# Side-chain swaps in a minibinder against a DUF1905 protein

The target is a DUF1905 domain-containing protein from Candidatus Saccharibacteria.

Target sequence: MAKPYTFTAEVCLFPQAGGWYYVAAPQEFTDELKPLAVRGLVAVEATVGGSSWQTSLLPMGDGSQFLALPAKVRQKEQITIGDVIEVSFVVR

Starting binder: GNFSESEKELILQLVEIMKELFKHSGKKPEQISKEEFRAIILGYKISEKVLEKAFKEFKKEIQ

In silico complex, binder last:
Amino acid sequence: MAKPYTFTAEVCLFPQAGGWYYVAAPQEFTDELKPLAVRGLVAVEATVGGSSWQTSLLPMGDGSQFLALPAKVRQKEQITIGDVIEVSFVVR
Amino acid sequence: GNFSESEKELILQLVEIMKELFKHSGKKPEQISKEEFRAIILGYKISEKVLEKAFKEFKKEIQ
Repeated sequence: MAKPYTFTAEVCLFPQAGGWYYVAAPQEFTDELKPLAVRGLVAVEATVGGSSWQTSLLPMGDGSQFLALPAKVRQKEQITIGDVIEVSFVVR
Repeated sequence: GNFSESEKELILQLVEIMKELFKHSGKKPEQISKEEFRAIILGYKISEKVLEKAFKEFKKEIQ
């Protein structure tokens, strides 16, 4: 059974371009998951509310990781900037 | 362009990041500009030539 990771985070938007909504992953996950990265990406299945999807933890370049929130998930779960949400994932 | 080995590896990583973000964006290929990725990669401390090369490779792959 794959180890689930769970965290809460505030939904953010990247400042220079419209449309990239994300949550920052806790740093302690980054250190544990780094060995599993392929070109810096850690493949995961993410869950927020009733939505699950295949995606990746993405490197921010400063040593931290983030998870992008697809428009379909945001629409279904009624997520907007500034919301605090619970995110879970398993490495796939 | 001439790129160092570290720049070549970074270009490959950036292409994978851009592809992953595009996959879930709901945007058409023509709606994506280089500027949309610039903020995401600020922590990489990259040159404009590296960003430009990565974006060109990304665009070729999603055509």

The structures and binding effects described here may be plausible, but all are computed and none is measured.

## The two helices and the surface around target Trp20

Trial 1 swaps the binder's leucine 21 to methionine, phenylalanine 22 to isoleucine and tyrosine 44 to leucine, giving a much poorer predicted binder. In the starting design, Leu21 on helix 1 rests against target Trp20 and Leu58, while Phe22 only grazes that tryptophan. Tyr44 on helix 2 hydrogen-bonds to the backbone of target Pro59. The variant cannot be placed reliably, so the damage cannot be traced. The start remains the working design.

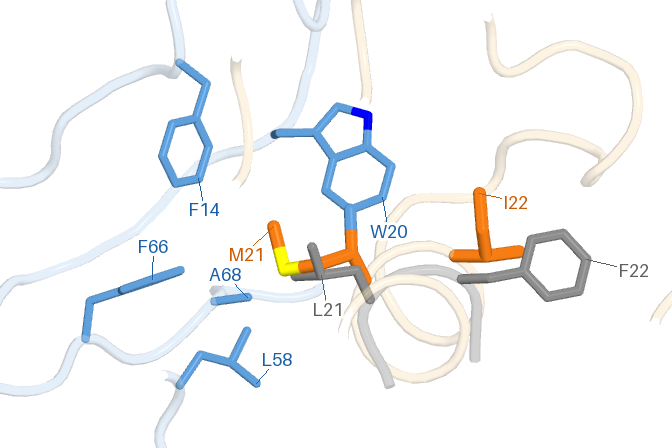
Leucine 21 to methionine and phenylalanine 22 to isoleucine, with old side chains gray, new ones orange, and target residues including Trp20 and Leu58 blue. Dashes in these pictures mark polar contacts in a single prediction; the text goes by what most predictions agree on, which may be fewer bonds.

Trial 2 changes glutamate 16 to serine, leucine 21 to tyrosine and glutamate 36 to aspartate. The predicted effect is strongly negative. Beforehand, binder Glu16 lies against target Arg39 and Leu41, and binder Glu36 bonds through its backbone to target Trp20. Tyrosine may be too bulky for the leucine's site, but there is no dependable model to check.

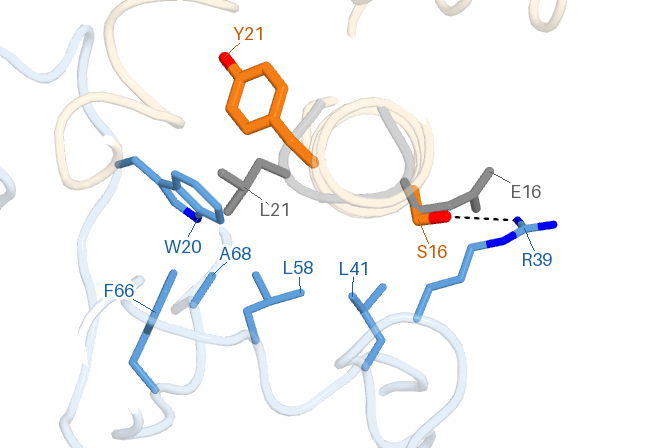
Leucine 21 to tyrosine and glutamate 16 to serine, with target Trp20, Arg39, Leu41 and Leu58.

In trial 3, isoleucine 17 to tyrosine, glycine 43 to leucine and tyrosine 44 to tryptophan are together predicted to be harmless. Binder Tyr17 reaches target Leu58 and Phe66, Leu43 meets target Gly61 and Asp62, and Trp44 keeps the bond to target Pro59. Losses elsewhere, including the bond from binder Gln13 to the backbone of target Arg39, may offset the added packing. The swaps are not kept.

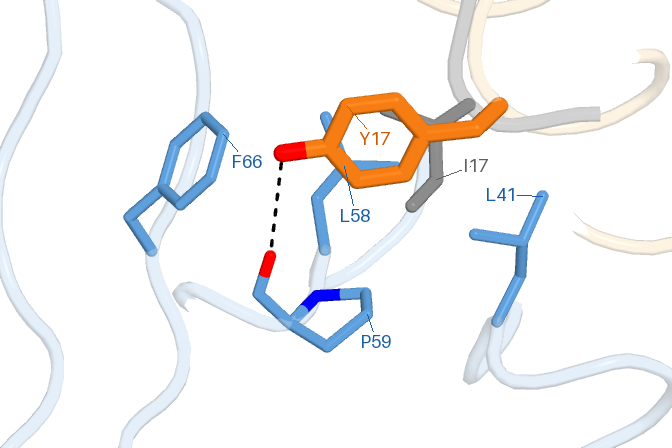
Isoleucine 17 to tyrosine, with target Leu41, Leu58, Pro59 and Phe66.

Trial 4 combines histidine 24 to isoleucine, glutamate 36 to tyrosine and glycine 43 to lysine, and scores about level with the working design, which stays. Binder Lys43 forms a salt bridge with target Asp62. Ile24 finds nonpolar contacts on target Trp20 and Ala68 but cannot make histidine's bond to the backbone of target Gln54, and binder Glu20 loses its bond to target Thr55. These changes plausibly cancel.

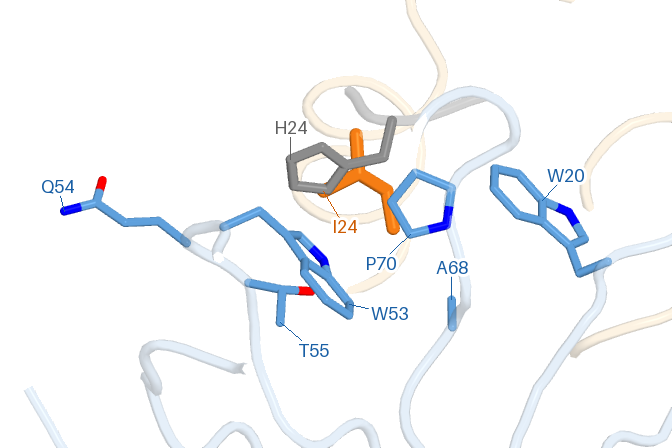
Histidine 24 to isoleucine, with target Trp20, Gln54, Thr55, Ala68 and Pro70.

Trial 5, with glutamate 16 to isoleucine, glutamate 20 to histidine and tyrosine 44 to asparagine, is expected to reduce affinity sharply. In the working design, Glu20 hydrogen-bonds to a target strand at Thr55 and the backbone of Ser56. Histidine may be unable to stand in for that carboxylate, although no trustworthy complex emerges to separate the swaps.

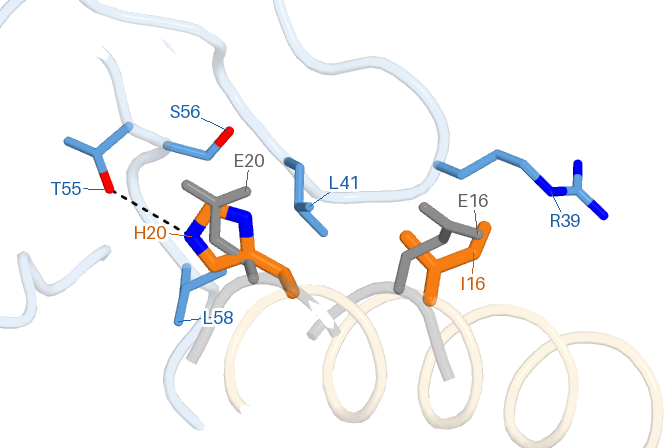
Glutamate 20 to histidine and glutamate 16 to isoleucine, with target Arg39, Leu41, Thr55 and Ser56.

## Helix 2 and the target loops

Trial 6 swaps glutamate 36 to isoleucine, phenylalanine 37 to isoleucine and isoleucine 40 to serine. It scores below the working design. Binder Ile40 sits among the aromatic rings of target Phe14, Trp20 and Phe66, and the small, polar serine no longer reaches the last of these. Binder Ile37 also hardly meets target Trp20, so thinner cover of the aromatic patch is a likely cause.

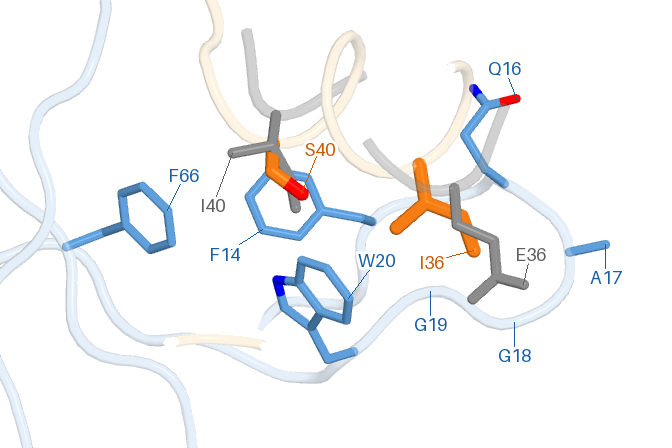
Isoleucine 40 to serine and glutamate 36 to isoleucine, with target Phe14, Gly18, Trp20 and Phe66.

Trial 7 changes glutamate 36 to valine, phenylalanine 37 to methionine, isoleucine 40 to methionine and tyrosine 44 to leucine, and the predicted effect is negative. Binder Met40 retains the aromatic contacts, but Met37 only brushes target Trp20. Binder Leu44 has no side-chain donor for the backbone of target Pro59 and scarcely reaches the adjoining loop. The contacts point toward positions 37 and 44 without isolating either.

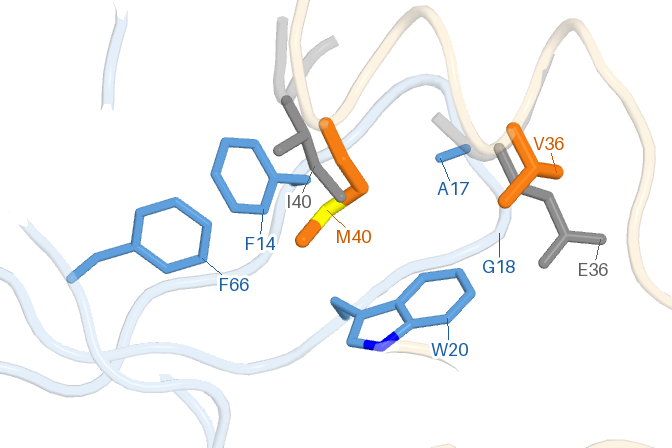
Isoleucine 40 to methionine and glutamate 36 to valine, with target Phe14, Ala17, Trp20 and Phe66.

Trial 8 combines leucine 12 to tyrosine, glutamate 16 to alanine and glycine 43 to lysine. The variant is a better predicted binder and becomes the working design. Where glycine offers almost no contact, Lys43 lies along target Met60, Gly61 and Asp62 and pairs its charge with the aspartate. Binder Tyr12 keeps contact with target Arg39, and Ala16 with target Leu41. The salt bridge is an appealing explanation, but it also appears in trial 4 without a net gain, so the accompanying swaps probably matter.

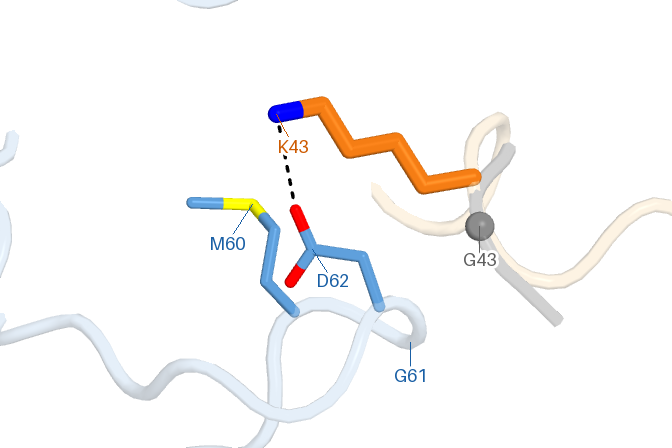
Glycine 43 to lysine, with target Met60, Gly61 and Asp62.

In trial 9, glutamate 36 to methionine, isoleucine 40 to valine and tyrosine 44 to histidine are expected to enhance affinity, and all are carried forward. In the trial 8 design, Tyr44 merely leans on target Met60 and Gly61. His44 hydrogen-bonds to the backbone of target Pro59, Met60 and Gly61, and its compact ring, able to donate and accept, plausibly suits this loop. Binder Val40 touches target Phe66 as well as Phe14 and Trp20, while binder Met36 covers target Gly18 and Trp20. Any of these may contribute.

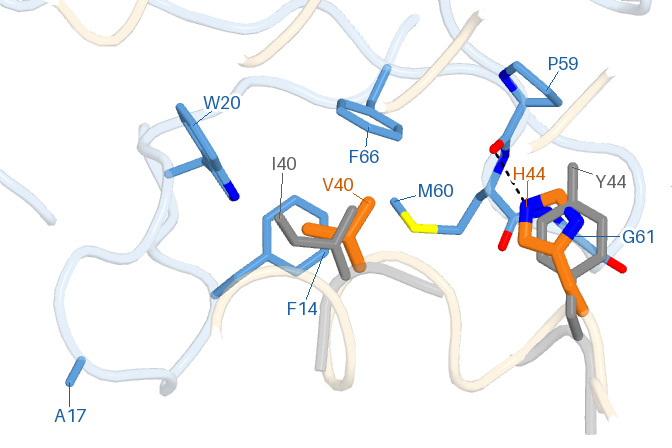
Tyrosine 44 to histidine and isoleucine 40 to valine, with target Phe14, Trp20, Pro59, Met60 and Gly61.

Trial 10 swaps alanine 16 to glutamate, glutamate 35 to aspartate, valine 40 to isoleucine and histidine 44 to tyrosine. It scores far below the working design. Binder Tyr44 touches only target Gly61 and makes none of histidine's backbone bonds, while positions 35 and 40 keep their partners. The lost bonds are the most visible explanation, and a new salt bridge from binder Glu16 to target Arg39 does not rescue the variant.

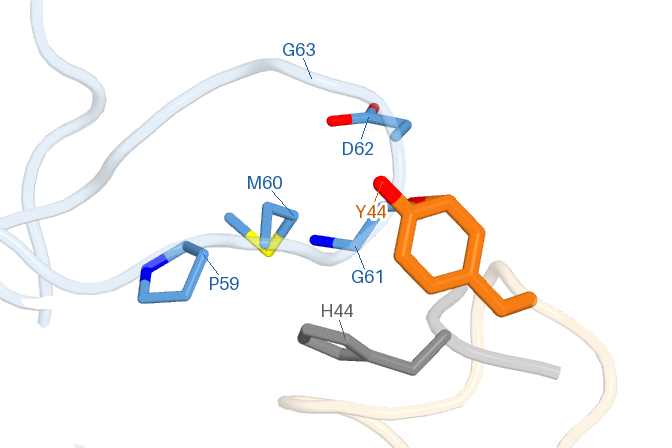
Histidine 44 to tyrosine, with target Pro59, Met60, Gly61 and Asp62.

## The target strand at Thr55 and its neighboring loops

Trial 11 changes tyrosine 12 to glutamine, glutamate 20 to phenylalanine and leucine 21 to methionine, a set predicted to be very harmful. Binder Phe20 covers the same strand residues as glutamate but cannot hydrogen-bond to target Thr55 or Ser56, which suggests that filling this space is not enough. Binder Met21 also loses target Leu58, and Gln12 largely withdraws from target Arg39.

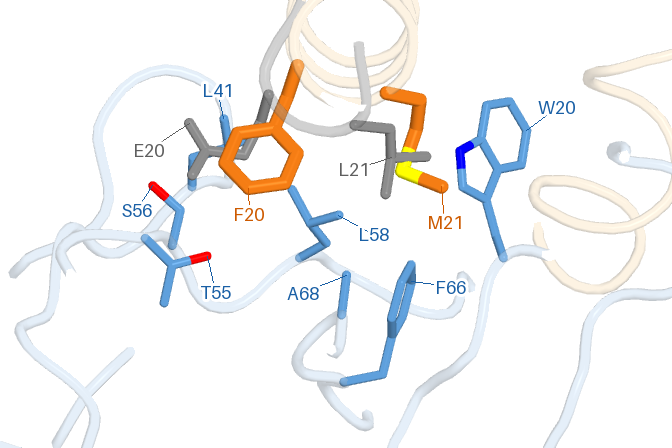
Glutamate 20 to phenylalanine and leucine 21 to methionine, with target Trp20, Thr55, Ser56 and Leu58.

Trial 12, with glutamate 20 to lysine, arginine 38 to leucine and lysine 43 to tyrosine, yields a much poorer predicted binder. Binder Lys20 gives up the strand hydrogen bonds and brings a positive charge near target Arg92. Binder Tyr43 still touches target Asp62 but cannot form a salt bridge. Both changes seem more consequential than the loss of binder Arg38, which only skims target Gln16.

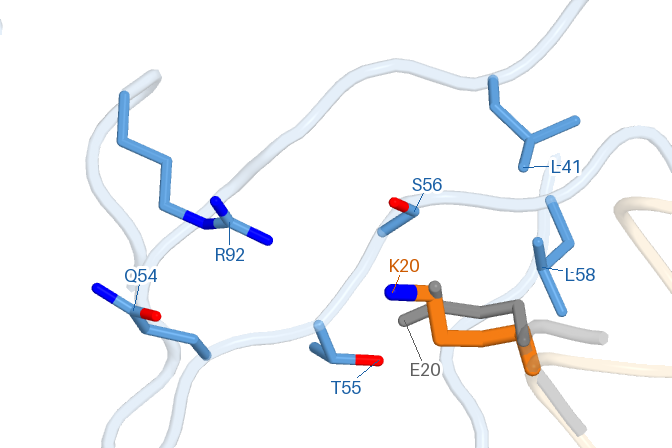
Glutamate 20 to lysine, with target Thr55, Ser56, Leu58 and Arg92.

Trial 13 swaps glutamate 35 to histidine, methionine 36 to phenylalanine, phenylalanine 37 to leucine and histidine 44 to isoleucine. The predicted effect is large and negative. Binder Ile44 keeps only a contact with target Gly61 and makes no bonds to the loop. Binder Leu37 loses steady contact with target Trp20, and Phe36 misses target Gly18. Helix 2 thus appears to loosen at both ends.

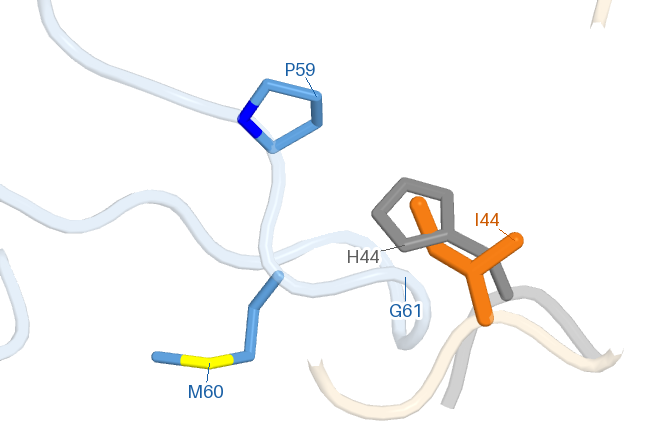
Histidine 44 to isoleucine, with target Pro59, Met60 and Gly61.

In trial 14, leucine 21 to tyrosine, glutamate 35 to phenylalanine and alanine 39 to arginine are expected to reduce affinity greatly. In the working design, the small Ala39 fits against target Phe14, Pro15 and Gln16. Arginine could crowd that loop, as tyrosine could crowd target Trp20 and Leu58. Both ideas are conjecture, since the variant has no reliable bound position.

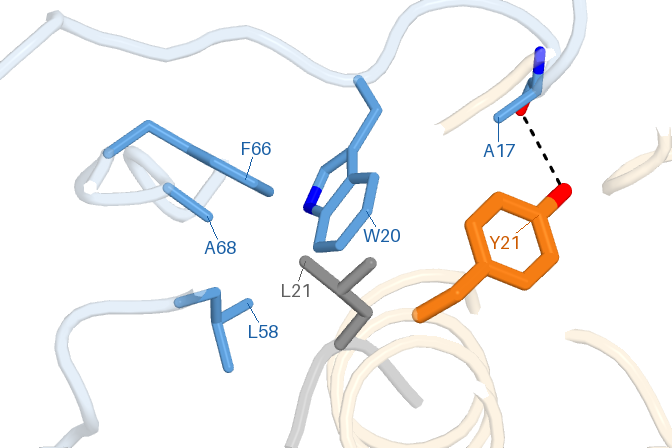
Leucine 21 to tyrosine, with target Trp20, Leu58, Phe66 and Ala68.

Trial 15 changes glutamate 20 to aspartate, leucine 21 to valine and lysine 27 to alanine, and it scores far below the working design. Binder Lys27, in the connecting loop, has only a glancing contact with target Gly18 to lose. The other swaps preserve charge or hydrophobicity but shorten side chains that reach the target strand. Length may therefore matter, though the modelled complex is too uncertain to show it.

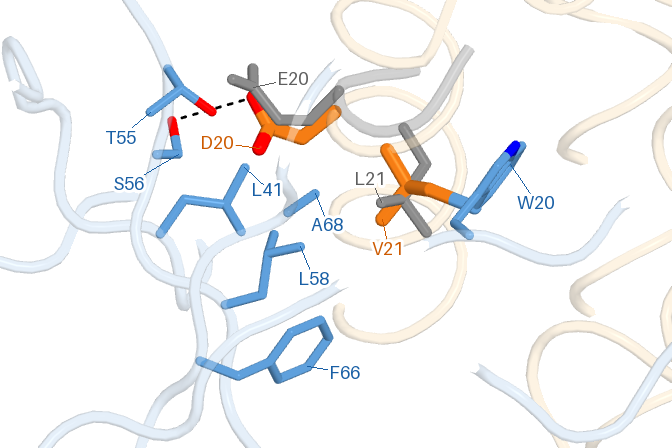
Glutamate 20 to aspartate and leucine 21 to valine, with target Trp20, Thr55, Ser56 and Leu58.

## Target Pro59, Leu41 and the aromatic patch

Trial 16 combines isoleucine 17 to valine, isoleucine 32 to valine, lysine 34 to leucine and isoleucine 46 to proline. The set is predicted to be helpful and enters the working design. Only Val17 steadily touches the target, resting on its Pro59 as isoleucine does. Elsewhere, binder Glu20 gains a hydrogen bond to target Ser56, and His24 gains one to the backbone of target Gln54. Helix 1 may sit slightly differently, but the swapped residues' own contacts do not explain the gain.

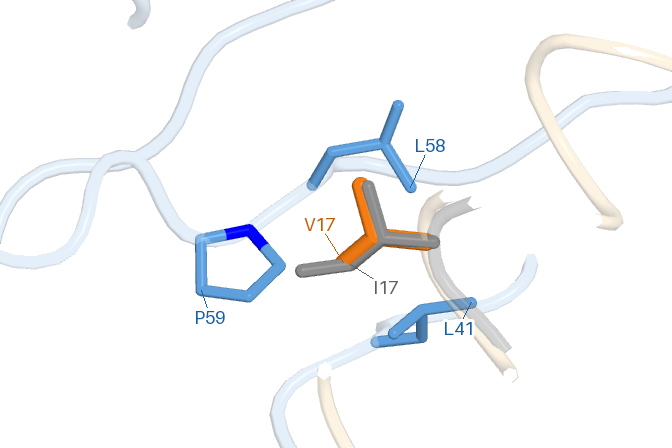
Isoleucine 17 to valine, with target Leu41, Leu58 and Pro59.

Trial 17 swaps alanine 16 to phenylalanine, serine 25 to phenylalanine, lysine 27 to threonine and glutamate 35 to valine. The result is a far poorer predicted binder. The rings find no new partners: Phe16 stays on target Arg39 and Leu41, and Phe25 on target Trp20. Meanwhile, binder His24 loses its bond to target Gln54, and binder Met36 and Ala39 lose some loop contacts. The added bulk may push the helices out of position.

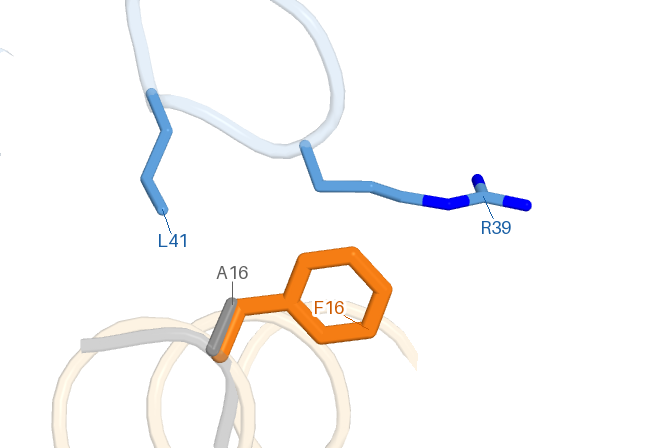
Alanine 16 to phenylalanine, with target Arg39 and Leu41.

Trial 18, with alanine 16 to methionine, valine 40 to isoleucine and lysine 43 to valine, is predicted to be very harmful. Binder Val43 loses both the salt bridge to target Asp62 and the contact with target Met60. Although larger than the residues they replace, Ile40 no longer meets target Phe66 and Met16 no longer meets target Arg39. Lost charge pairing and a poorer fit probably share the cost.

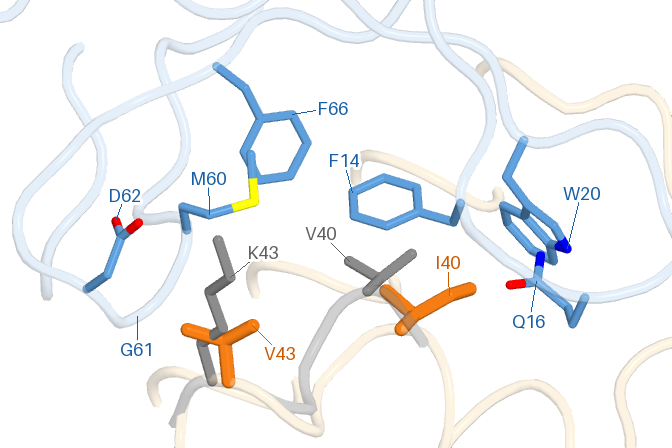
Valine 40 to isoleucine and lysine 43 to valine, with target Phe14, Trp20, Met60, Asp62 and Phe66.

Trial 19 changes leucine 21 to methionine, histidine 24 to arginine, arginine 38 to serine and valine 40 to lysine. These swaps are expected to reduce affinity substantially. Binder Lys40 would place a charge among target Phe14, Trp20 and Phe66, and Arg24 might not reproduce histidine's bonds to target Gln54 and Thr55. These are inferences from the working design, as the variant yields no credible complex.

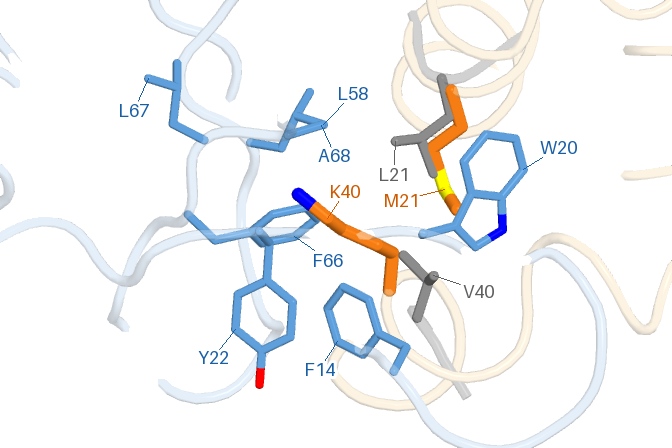
Valine 40 to lysine and leucine 21 to methionine, overlaid on the earlier design's pose, with target Phe14, Trp20, Leu58 and Phe66.

## The whole interface

The best design overall comes from trial 16 and carries the swaps of trials 8, 9 and 16. It is a far better predicted binder than the start, and its interface is modelled with confidence.

Final binder: GNFSESEKELIYQLVAVMKELFKHSGKKPEQVSLEMFRAVILKHKPSEKVLEKAFKEFKKEIQ

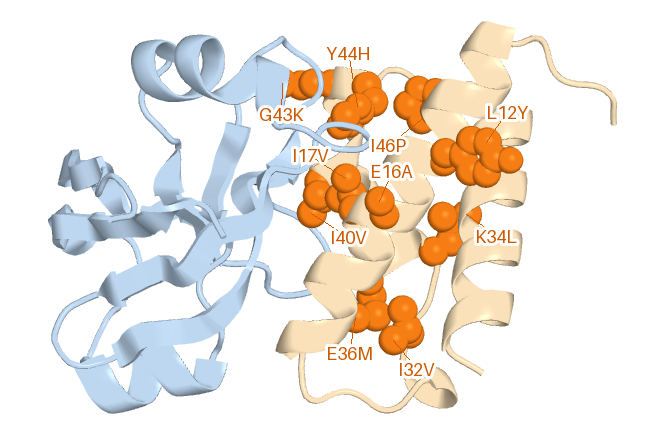
The final complex, with the target pale blue, the binder pale orange and the side chains that differ from the start as orange spheres.

Every trial changes several residues, so preferences at single positions are inferred. On helix 1, the predictions favor polar side chains that bond to the target strand: Glu20 for target Thr55 and Ser56, and His24 for target Gln54 and Thr55. Beside them, they favor Leu21 against target Trp20 and Leu58. Every variant that replaces binder Glu20 or Leu21 scores far lower, even with conservative swaps. Binder Tyr12 and Gln13 engage target Arg39, while the compact Ala16 and Val17 suit target Leu41 and Pro59.

On helix 2, the predictions favor nonpolar cover for the aromatic patch, with Met36 and Phe37 on target Trp20 and Val40 among target Phe14, Trp20 and Phe66. They also favor a positive Lys43 opposite target Asp62, and a hydrogen-bonding His44 along the target backbone from Pro59 to Gly61. The predictions argue against polar or charged residues at binder position 40, extra bulk at 16, 25 or 39, and trading Lys43 or His44 for side chains that touch the loop without bonding to it.